Researcher: This site on a UspA domain-containing protein from Streptomyces mixes acidic residues, arginines and exposed hydrophobic patches. How can an antibody Fv suit them all?

The target sequence is MSETIEPLIVVGVDGSNHSKEALRWGVAQAKAIGGRVHAVMSWEWNTNPFAVGHGTPDELVGAEETARQRLADTVASAVGTSPGVPVFRRVEHGSPAQVLVDASKEAELTVVGTRGYGGFKGVLLGSVSQQVVQYAACTVVVVRAGEDED

The starting heavy (HC) and light (LC) chains are VH: QVHLVQSGAEVKEPGSSVTVSCKASGGIRSSSSISWVRQAPGQGLEWMGGIYRRSGFTTSAQRFQGRVTFTADESTTTVYMDLSSLRSDDTAVYYCARKDPWPDRVGSGEPDPNLYSWGQGTLVTVSS VL: EIVMTQSPATLSLSSGERATLSCRASRSLSDSVAWYQQKPGQAPRLLIYDASLRATGFSARFAGSGSGTEFTLTISSLQSEDSAIYYCQQFLFILLNTFGQGTKVEIK

Structure prediction before any mutation:
């Protein structure tokens, strides 16, 4: 028997309005094709490039808990608590681009916004979206939001 | 299914070190962590620490105070626990356990219960 | 730090009785608690995840409940094969595995 299950749509989420629009698009697409959605947010410990690769348990718990709460709030704000398709929240450690590129290996689609949190207005694609477009293992959808809606 | 296979039992002298390996036959996803848990005879489960597969980032329980090191090979199929300065009270069965990110569900449905699995255990005996 | 506290330490009951095991967390975990069954000489087996979802291979006699800081495992009609040590575990954080001290369940 084939292990064909609902197509997976991965959506990169960082709490920005661009990422919320990406999530709404991904949920709408999942409804149309009978798919499921993973809303994926990354977190990092010690973004200083000279930091050691070790953290105490309490520090790691705090960082992961913050990301988990932020993701939950973002998903609820964007698509509510009953979105009509399976939506899963995933919090993963790593750089945003690497997390999404890795997640794309298991997905039919990877969906990102044009810009992320803190992105420059004059730039067509934020750095995370550029890397995902370049390196993802599946079709990438870049969702455009209105300029003044940020 | 992914099976975690650990290296065989060891008998060690006090003051020496031990390396226990943990190999996943289907590989270890980049999003996974490997945790190490030990159980001394007649005692409960004691978490020792773990390693993120993607980044190699580690953490350890304070009671092991720099005695334990977690590493992974580049093929990402095997992780290692090294415990140094062994004492007789380090005699225990050492388990590795894979833990995938636990997706939080919005709406109906159930997560896959195969997201957490244990190796068979490795008995390390430190002779007194 | 997250501390998981189990009670009682030992629960000795007759076959057919209802066993109730408690687990308290030092901070709110929502539903992110797992329960494990461990028999002598074996690795722990995942029994309950997300506080109330039963793992494949376990009878409906096993039920988990609770949220936040208080969690309960119930065995509705205790059978001889249920003699084991049961551990609760916080399941919320990917690298941190915190276990309770265990509750030993025995048949009189």
């Amino acid at each position: 028997m084939s292990e064909t299950i609902e197509p997976l749509i991965v959506v990169g989420v960082d709490g920005s309005n661009h990422s919320k629009e990406a999530l709404r698009w991904g949920v709408a697409q999942a409804k149309a094709i009978g798919g499921r959605v993973h809303a994926v947010m990354s977190w990092e410990w010690n973004t200083n490039p000279f930091a050691v690769g070790h953290g105490t348990p309490d520090e790691l718990v705090g960082a992961e808990e913050t990301a988990r709460q932020r993701l939950a709030d973002t998903v609820a704000s964007a698509v509510g608590t009953s979105p009509g398709v399976p939506v899963f929240r995933r919090v993963e450690h790593g750089s945003p681009a690497q997390v999404l590129v890795d997640a794309s290996k298991e997905a039919e689609l990877t969906v990102v916004g044009t810009r992320g949190y803190g992105g420059f207005k004059g730039v067509l694609l934020g750095s995370v979206s550029q890397q995902v477009v370049q390196y993802a293992a599946c079709t990438v959808v870049v969702v455009r939001a209105g300029e003044d809606e940020d | 299914q992914v099976h975690l296979v650990q290296s065989g039992a060891e008998v060690k002298e006090p003051g020496s070190s031990v390396t226990v390996s943990c190999k996943a036959s289907g590989g270890i996803r980049s999003s996974s962590s490997i945790s190490w848990v030990r159980q001394a005879p007649g005692q409960g489960l004691e978490w020792m620490g773990g390693i993120y597969r993607r980044s190699g980032f580690t953490t350890s329980a304070q009671r092991f105070q720099g005695r334990v090191t977690f590493t992974a090979d580049e093929s990402t199929t095997t992780v290692y626990m090294d415990l140094s300065s062994l004492r007789s009270d380090d005699t225990a069965v050492y388990y590795c356990a894979r833990k995938d990110p636990w997706p939080d569900r919005v709406g109906s449905g159930e997560p896959d219960p195969n997201l957490y699995s244990w190796g068979q255990g490795t008995l390390v005996t430190v002779s007194s | 730090e997250i501390v998981m506290t189990q009670s009682p330490a030992t629960l000795s009951l007759s076959s057919g009785e209802r066993a109730t095991l408690s687990c308290r967390a030092s901070r709110s975990l929502s539903d992110s608690v797992a329960w494990y069954q461990q028999k002598p000489g074996q690795a722990p087996r995942l029994l309950i995840y997300d506080a109330s979802l039963r793992a494949t291979g376990f009878s409906a006699r096993f039920a988990g409940s609770g949220s936040g800081t208080e969690f309960t495992l119930t065995i509705s009609s205790l059978q001889s094969e249920d003699s084991a040590i049961y551990y609760c575990q916080q399941f919320l954080f990917i690298l941190l595995n915190t276990f309770g001290q265990g509750t030993k369940v025995e048949i009189k």

Modeller: Every structure and binding effect here is computed, not measured. Numbering is sequential along each chain. Residues marked HC or LC are the binder's; unmarked ones are the target's. Each trial is compared with the reference, the best design so far.

Researcher: Take HC R to K at position 54 with HC T to K at position 59. HC R54 forms salt bridges with E92 and D102; HC T59 hydrogen-bonds to the G55 backbone and touches L60. How does affinity change?

Modeller: It probably drops sharply, and no reliable pose emerges. Lysine keeps arginine's charge but may not span both acids, though either change could be responsible.

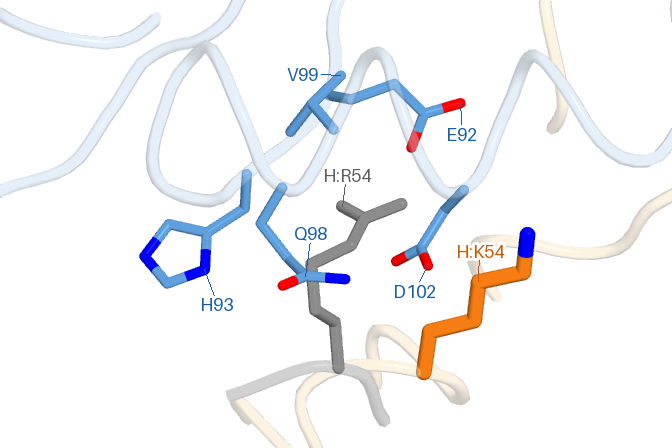
HC R to K at position 54 near E92 and D102, with old side chains gray, new ones orange and target residues blue. Dashes in these pictures mark polar contacts in a single prediction; the text counts only contacts that most of the models share.

Researcher: Is the interaction reinforced by HC T to W at position 59 alone, at that G55 and L60 contact?

Modeller: No, likely badly undermined. The pose is uncertain, but tryptophan may be too bulky here.

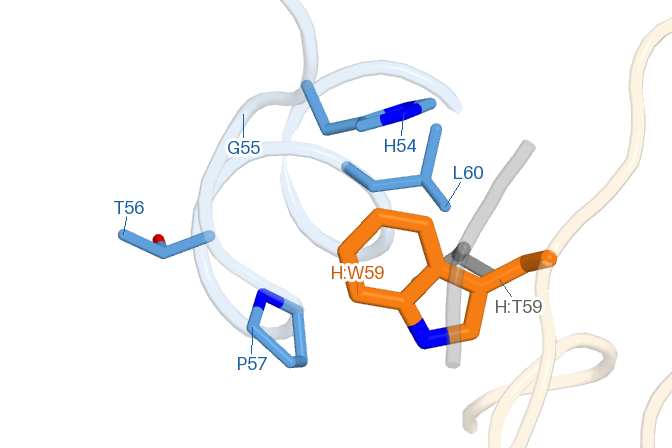
HC T to W at position 59, near G55 and L60.

Researcher: I need a binder at least as good as the reference. LC L92 rests against R68 and hydrogen-bonds to it through its backbone. Does LC L to M at position 92 clear that bar?

Modeller: Yes, it is predicted to match it. Both contacts persist, as suits a similarly sized hydrophobic replacement.

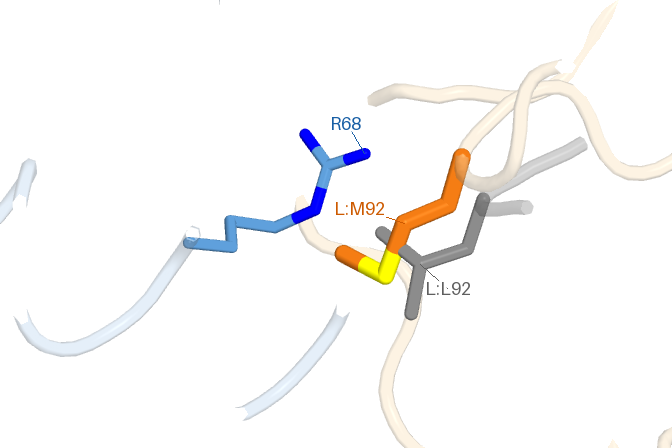
LC L to M at position 92, beside R68.

Researcher: Next are HC F to Y at position 57 and LC L to Y at position 92, that R68 neighbor. HC F57 lies against W45, G53 to G55, L60 and H93. What happens to affinity?

Modeller: It probably falls. Without a dependable pose, I cannot say which tyrosine is poorly accommodated.

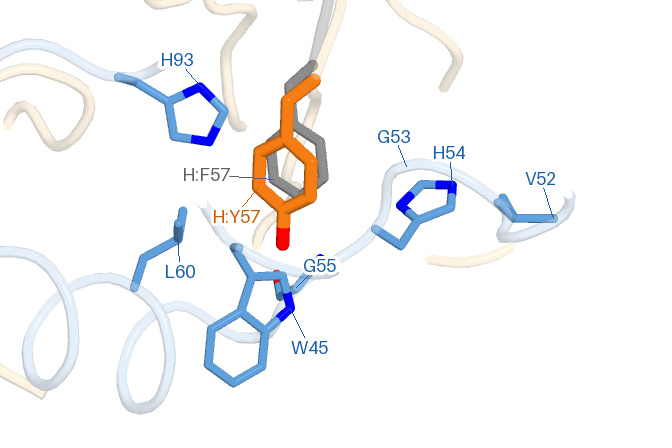
HC F to Y at position 57, near W45, L60 and H93.

Researcher: Does HC F to H at position 57, in that same patch, reinforce the interaction?

Modeller: No, it is likely left about as is. Histidine retains only the H93 contact, so phenylalanine's wider coverage may contribute little.

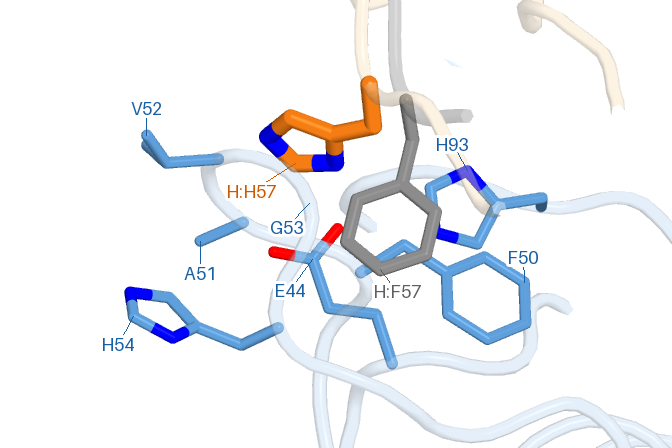
HC F to H at position 57, near H54 and H93.

Researcher: Consider HC T to A at position 58 with LC I to S at position 94. HC T58 hydrogen-bonds with G53, H54 and G55; the LC I94 backbone bonds to E64. Does this variant clear the bar?

Modeller: Yes, it is predicted to surpass it, becoming the reference. HC A58 has no lasting target contact, while LC S94 keeps the backbone bond and adds a side-chain bond to E64. A hydroxyl plausibly suits that acid, but neither change is isolated.

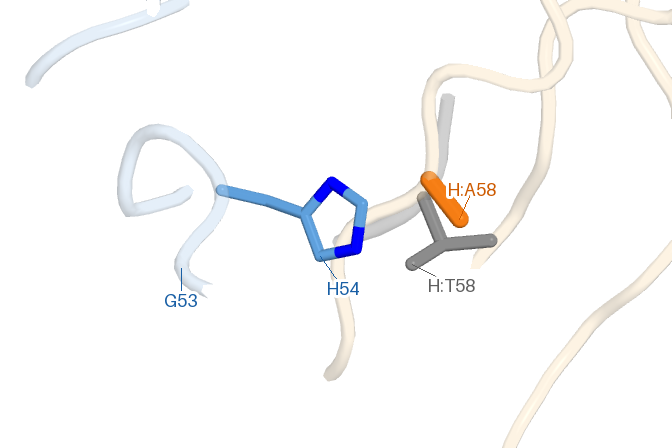
HC T to A at position 58, near G53 and H54.

Researcher: HC S31 only grazes E92. How does HC S to T at position 31 affect affinity?

Modeller: It probably lowers it. Threonine still grazes E92; elsewhere, HC D104 loses its salt bridge with R68 and HC R105 meets P86. These shifts offer no clear explanation.

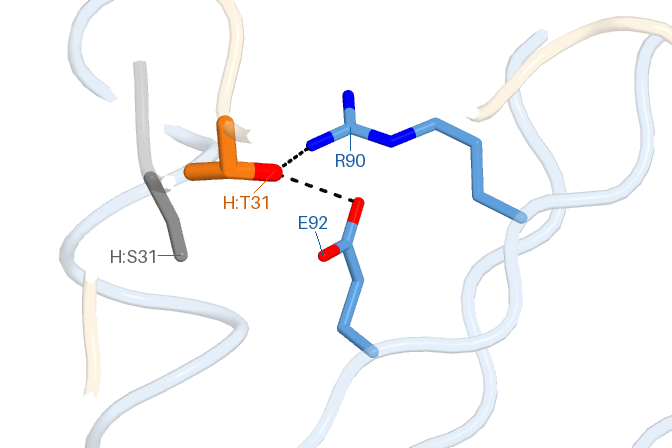
HC S to T at position 31, near R90 and E92.

Researcher: HC S30 has no consistent target contact in the reference. Is the interaction reinforced by HC S to R at position 30?

Modeller: Yes, likely reinforced, and this becomes the reference. Arginine reaches D102 and forms a salt bridge, which apparently outweighs repulsion from nearby K105. HC Y52 also gains contact with W43.

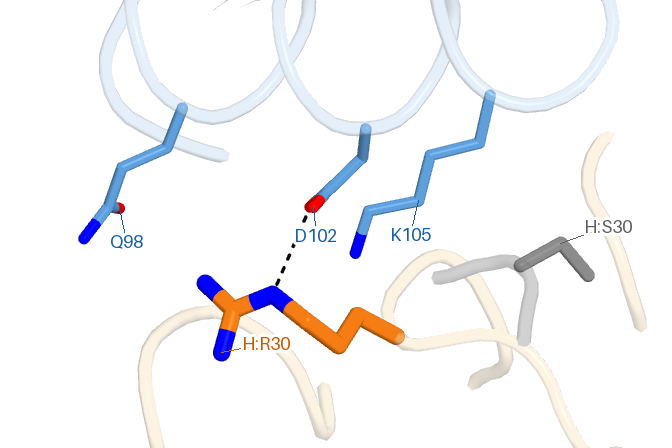
HC S to R at position 30, overlaid near D102 and K105.

Researcher: Now pair HC R to K at position 54, between E92 and D102, with HC S to I at position 55, whose serine hydrogen-bonds to H93. Does that meet the bar?

Modeller: No, it is predicted to fall far short, with no trustworthy pose. Isoleucine lacks the hydroxyl and lysine offers fewer hydrogen bonds, so either could hurt.

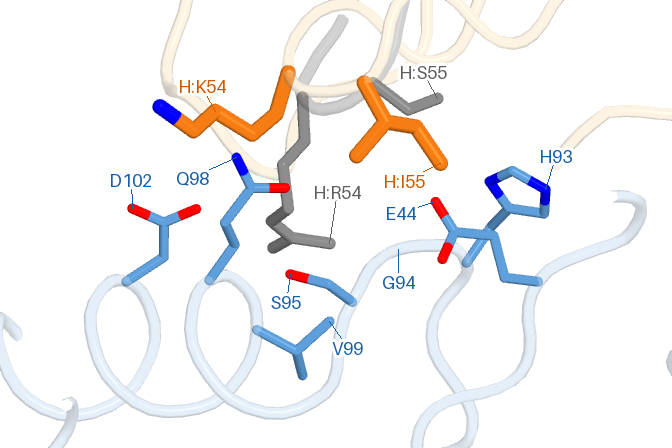
HC R to K at position 54 and HC S to I at position 55, overlaid near H93 and D102.

Researcher: What do HC R to F at position 29 and HC R to S at position 54 do to affinity? HC R29 pairs with E106, and HC R54 with its two acids.

Modeller: They probably lower it greatly. HC F29 makes no stable contact, and HC S54 merely brushes H93, Q98 and D102. The salt bridges from HC R30 to D102 and LC R27 to E65 vanish too. Removing two positive charges from an acidic surface is the likely cause.

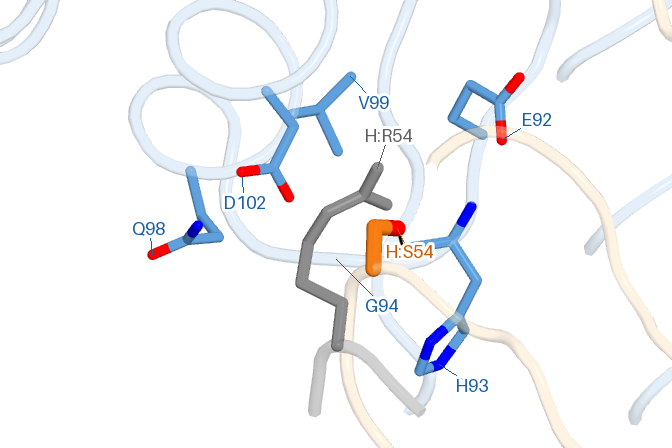
HC R to S at position 54, near E92 and D102.

Researcher: Take HC R to K at position 30, the D102 partner, with HC F to I at position 57, which now touches W45, L60 and H93. Do they reinforce the interaction?

Modeller: No, it is likely severely undermined. Lysine loses D102 yet stays near K105, isoleucine loses L60, and HC R54 loses its bridge to E92. I suspect the lost charge pairs, since histidine at HC position 57 also gives up L60 without evident cost.

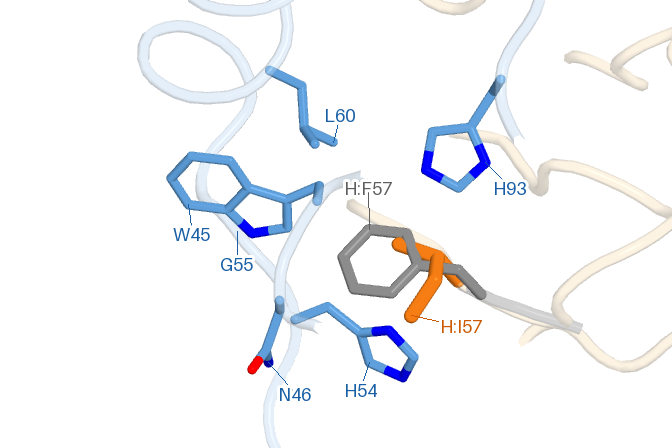
HC F to I at position 57, near W45, L60 and H93.

Researcher: Does HC F to D at position 57, in that patch again, clear the bar alongside HC R to Y at position 105? HC R105 leans on F88.

Modeller: Yes, it is predicted to match it, so the reference stays. Aspartate keeps W45 and H93, while tyrosine covers P86 and F88. Both positions may be tolerant, or a gain may offset a loss.

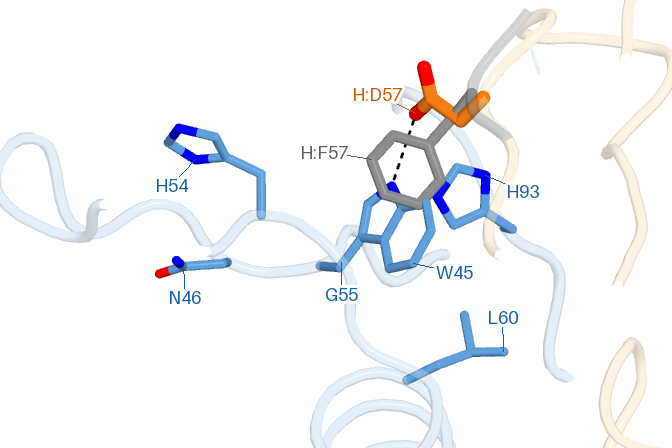
HC F to D at position 57, near W45 and H93.

Researcher: How does affinity respond to HC R to Y at position 54 with HC T to L at position 59, replacing the partners of the two acids and of G55?

Modeller: It probably plunges, and the pose is unresolved. Tyrosine cannot form salt bridges and leucine has no hydroxyl; either loss could matter.

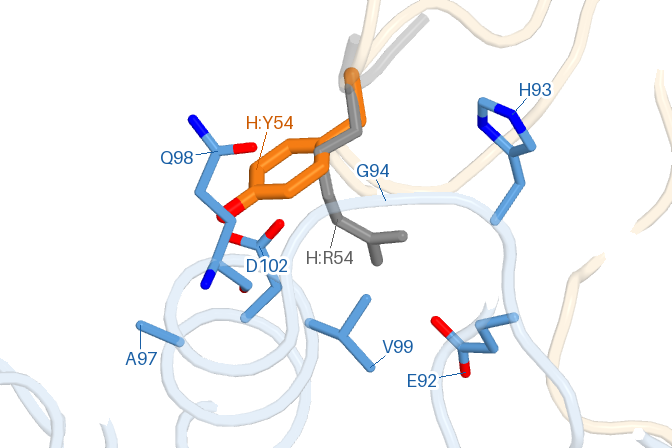
HC R to Y at position 54, overlaid near E92 and D102.

Researcher: Is the interaction reinforced by HC D to E at position 104 with LC F to G at position 93? HC D104 touches R89 and pairs with its backbone; LC F93 covers V61, E64 and E65.

Modeller: Yes, likely reinforced, giving a new reference. Glutamate keeps the backbone bond and gains a salt bridge with R89, perhaps through its longer reach. Glycine hardly contacts E64, but LC L96 now meets P57 and V61. HC T59 loses its G55 bond, suggesting that bond is dispensable. The two changes cannot be credited separately.

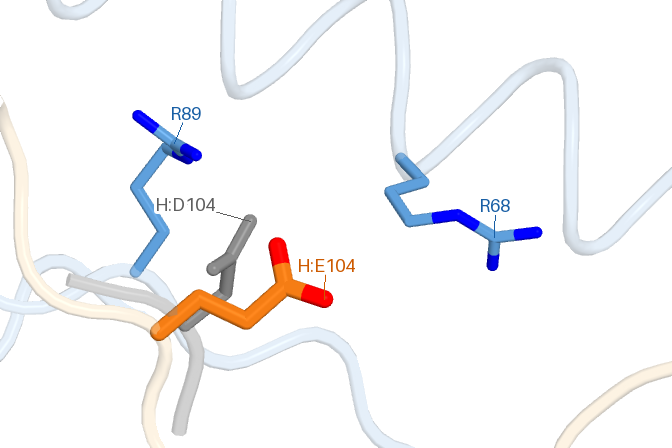
HC D to E at position 104, near R68 and R89.

Researcher: Which design is best overall?

Modeller: That last one, carrying HC R30, A58 and E104 with LC G93 and S94. It has a confidently modelled interface and is predicted to bind far better than the start.

Its sequences are VH: QVHLVQSGAEVKEPGSSVTVSCKASGGIRRSSSISWVRQAPGQGLEWMGGIYRRSGFATSAQRFQGRVTFTADESTTTVYMDLSSLRSDDTAVYYCARKDPWPERVGSGEPDPNLYSWGQGTLVTVSS VL: EIVMTQSPATLSLSSGERATLSCRASRSLSDSVAWYQQKPGQAPRLLIYDASLRATGFSARFAGSGSGTEFTLTISSLQSEDSAIYYCQQFLGSLLNTFGQGTKVEIK

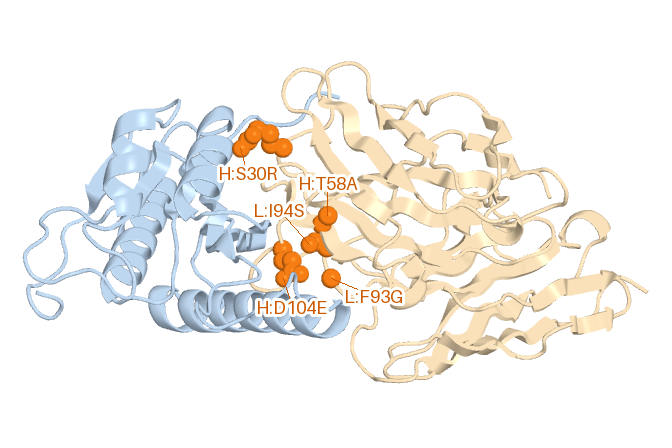
The final complex, target pale blue and binder pale orange, with changed side chains as orange spheres.

Researcher: What does this target want from a binder?

Modeller: The predictions favor arginine at HC position 30 facing D102, and at HC position 54 facing E92 and D102. Every variant replacing either fares much worse, although each carries a second change.

They also favor glutamate at HC position 104 against R89 and serine at LC position 94 against E64, each supported only within a paired change. Hydrophobic contacts come from HC P103 on F88, HC V106 on P83 and V87, and LC L96 on P57, L60 and V61.

HC position 57 tolerates histidine, and LC position 92 methionine. The predictions argue against bulk at HC position 59, threonine at HC position 31, and assuming lysine can stand in for arginine.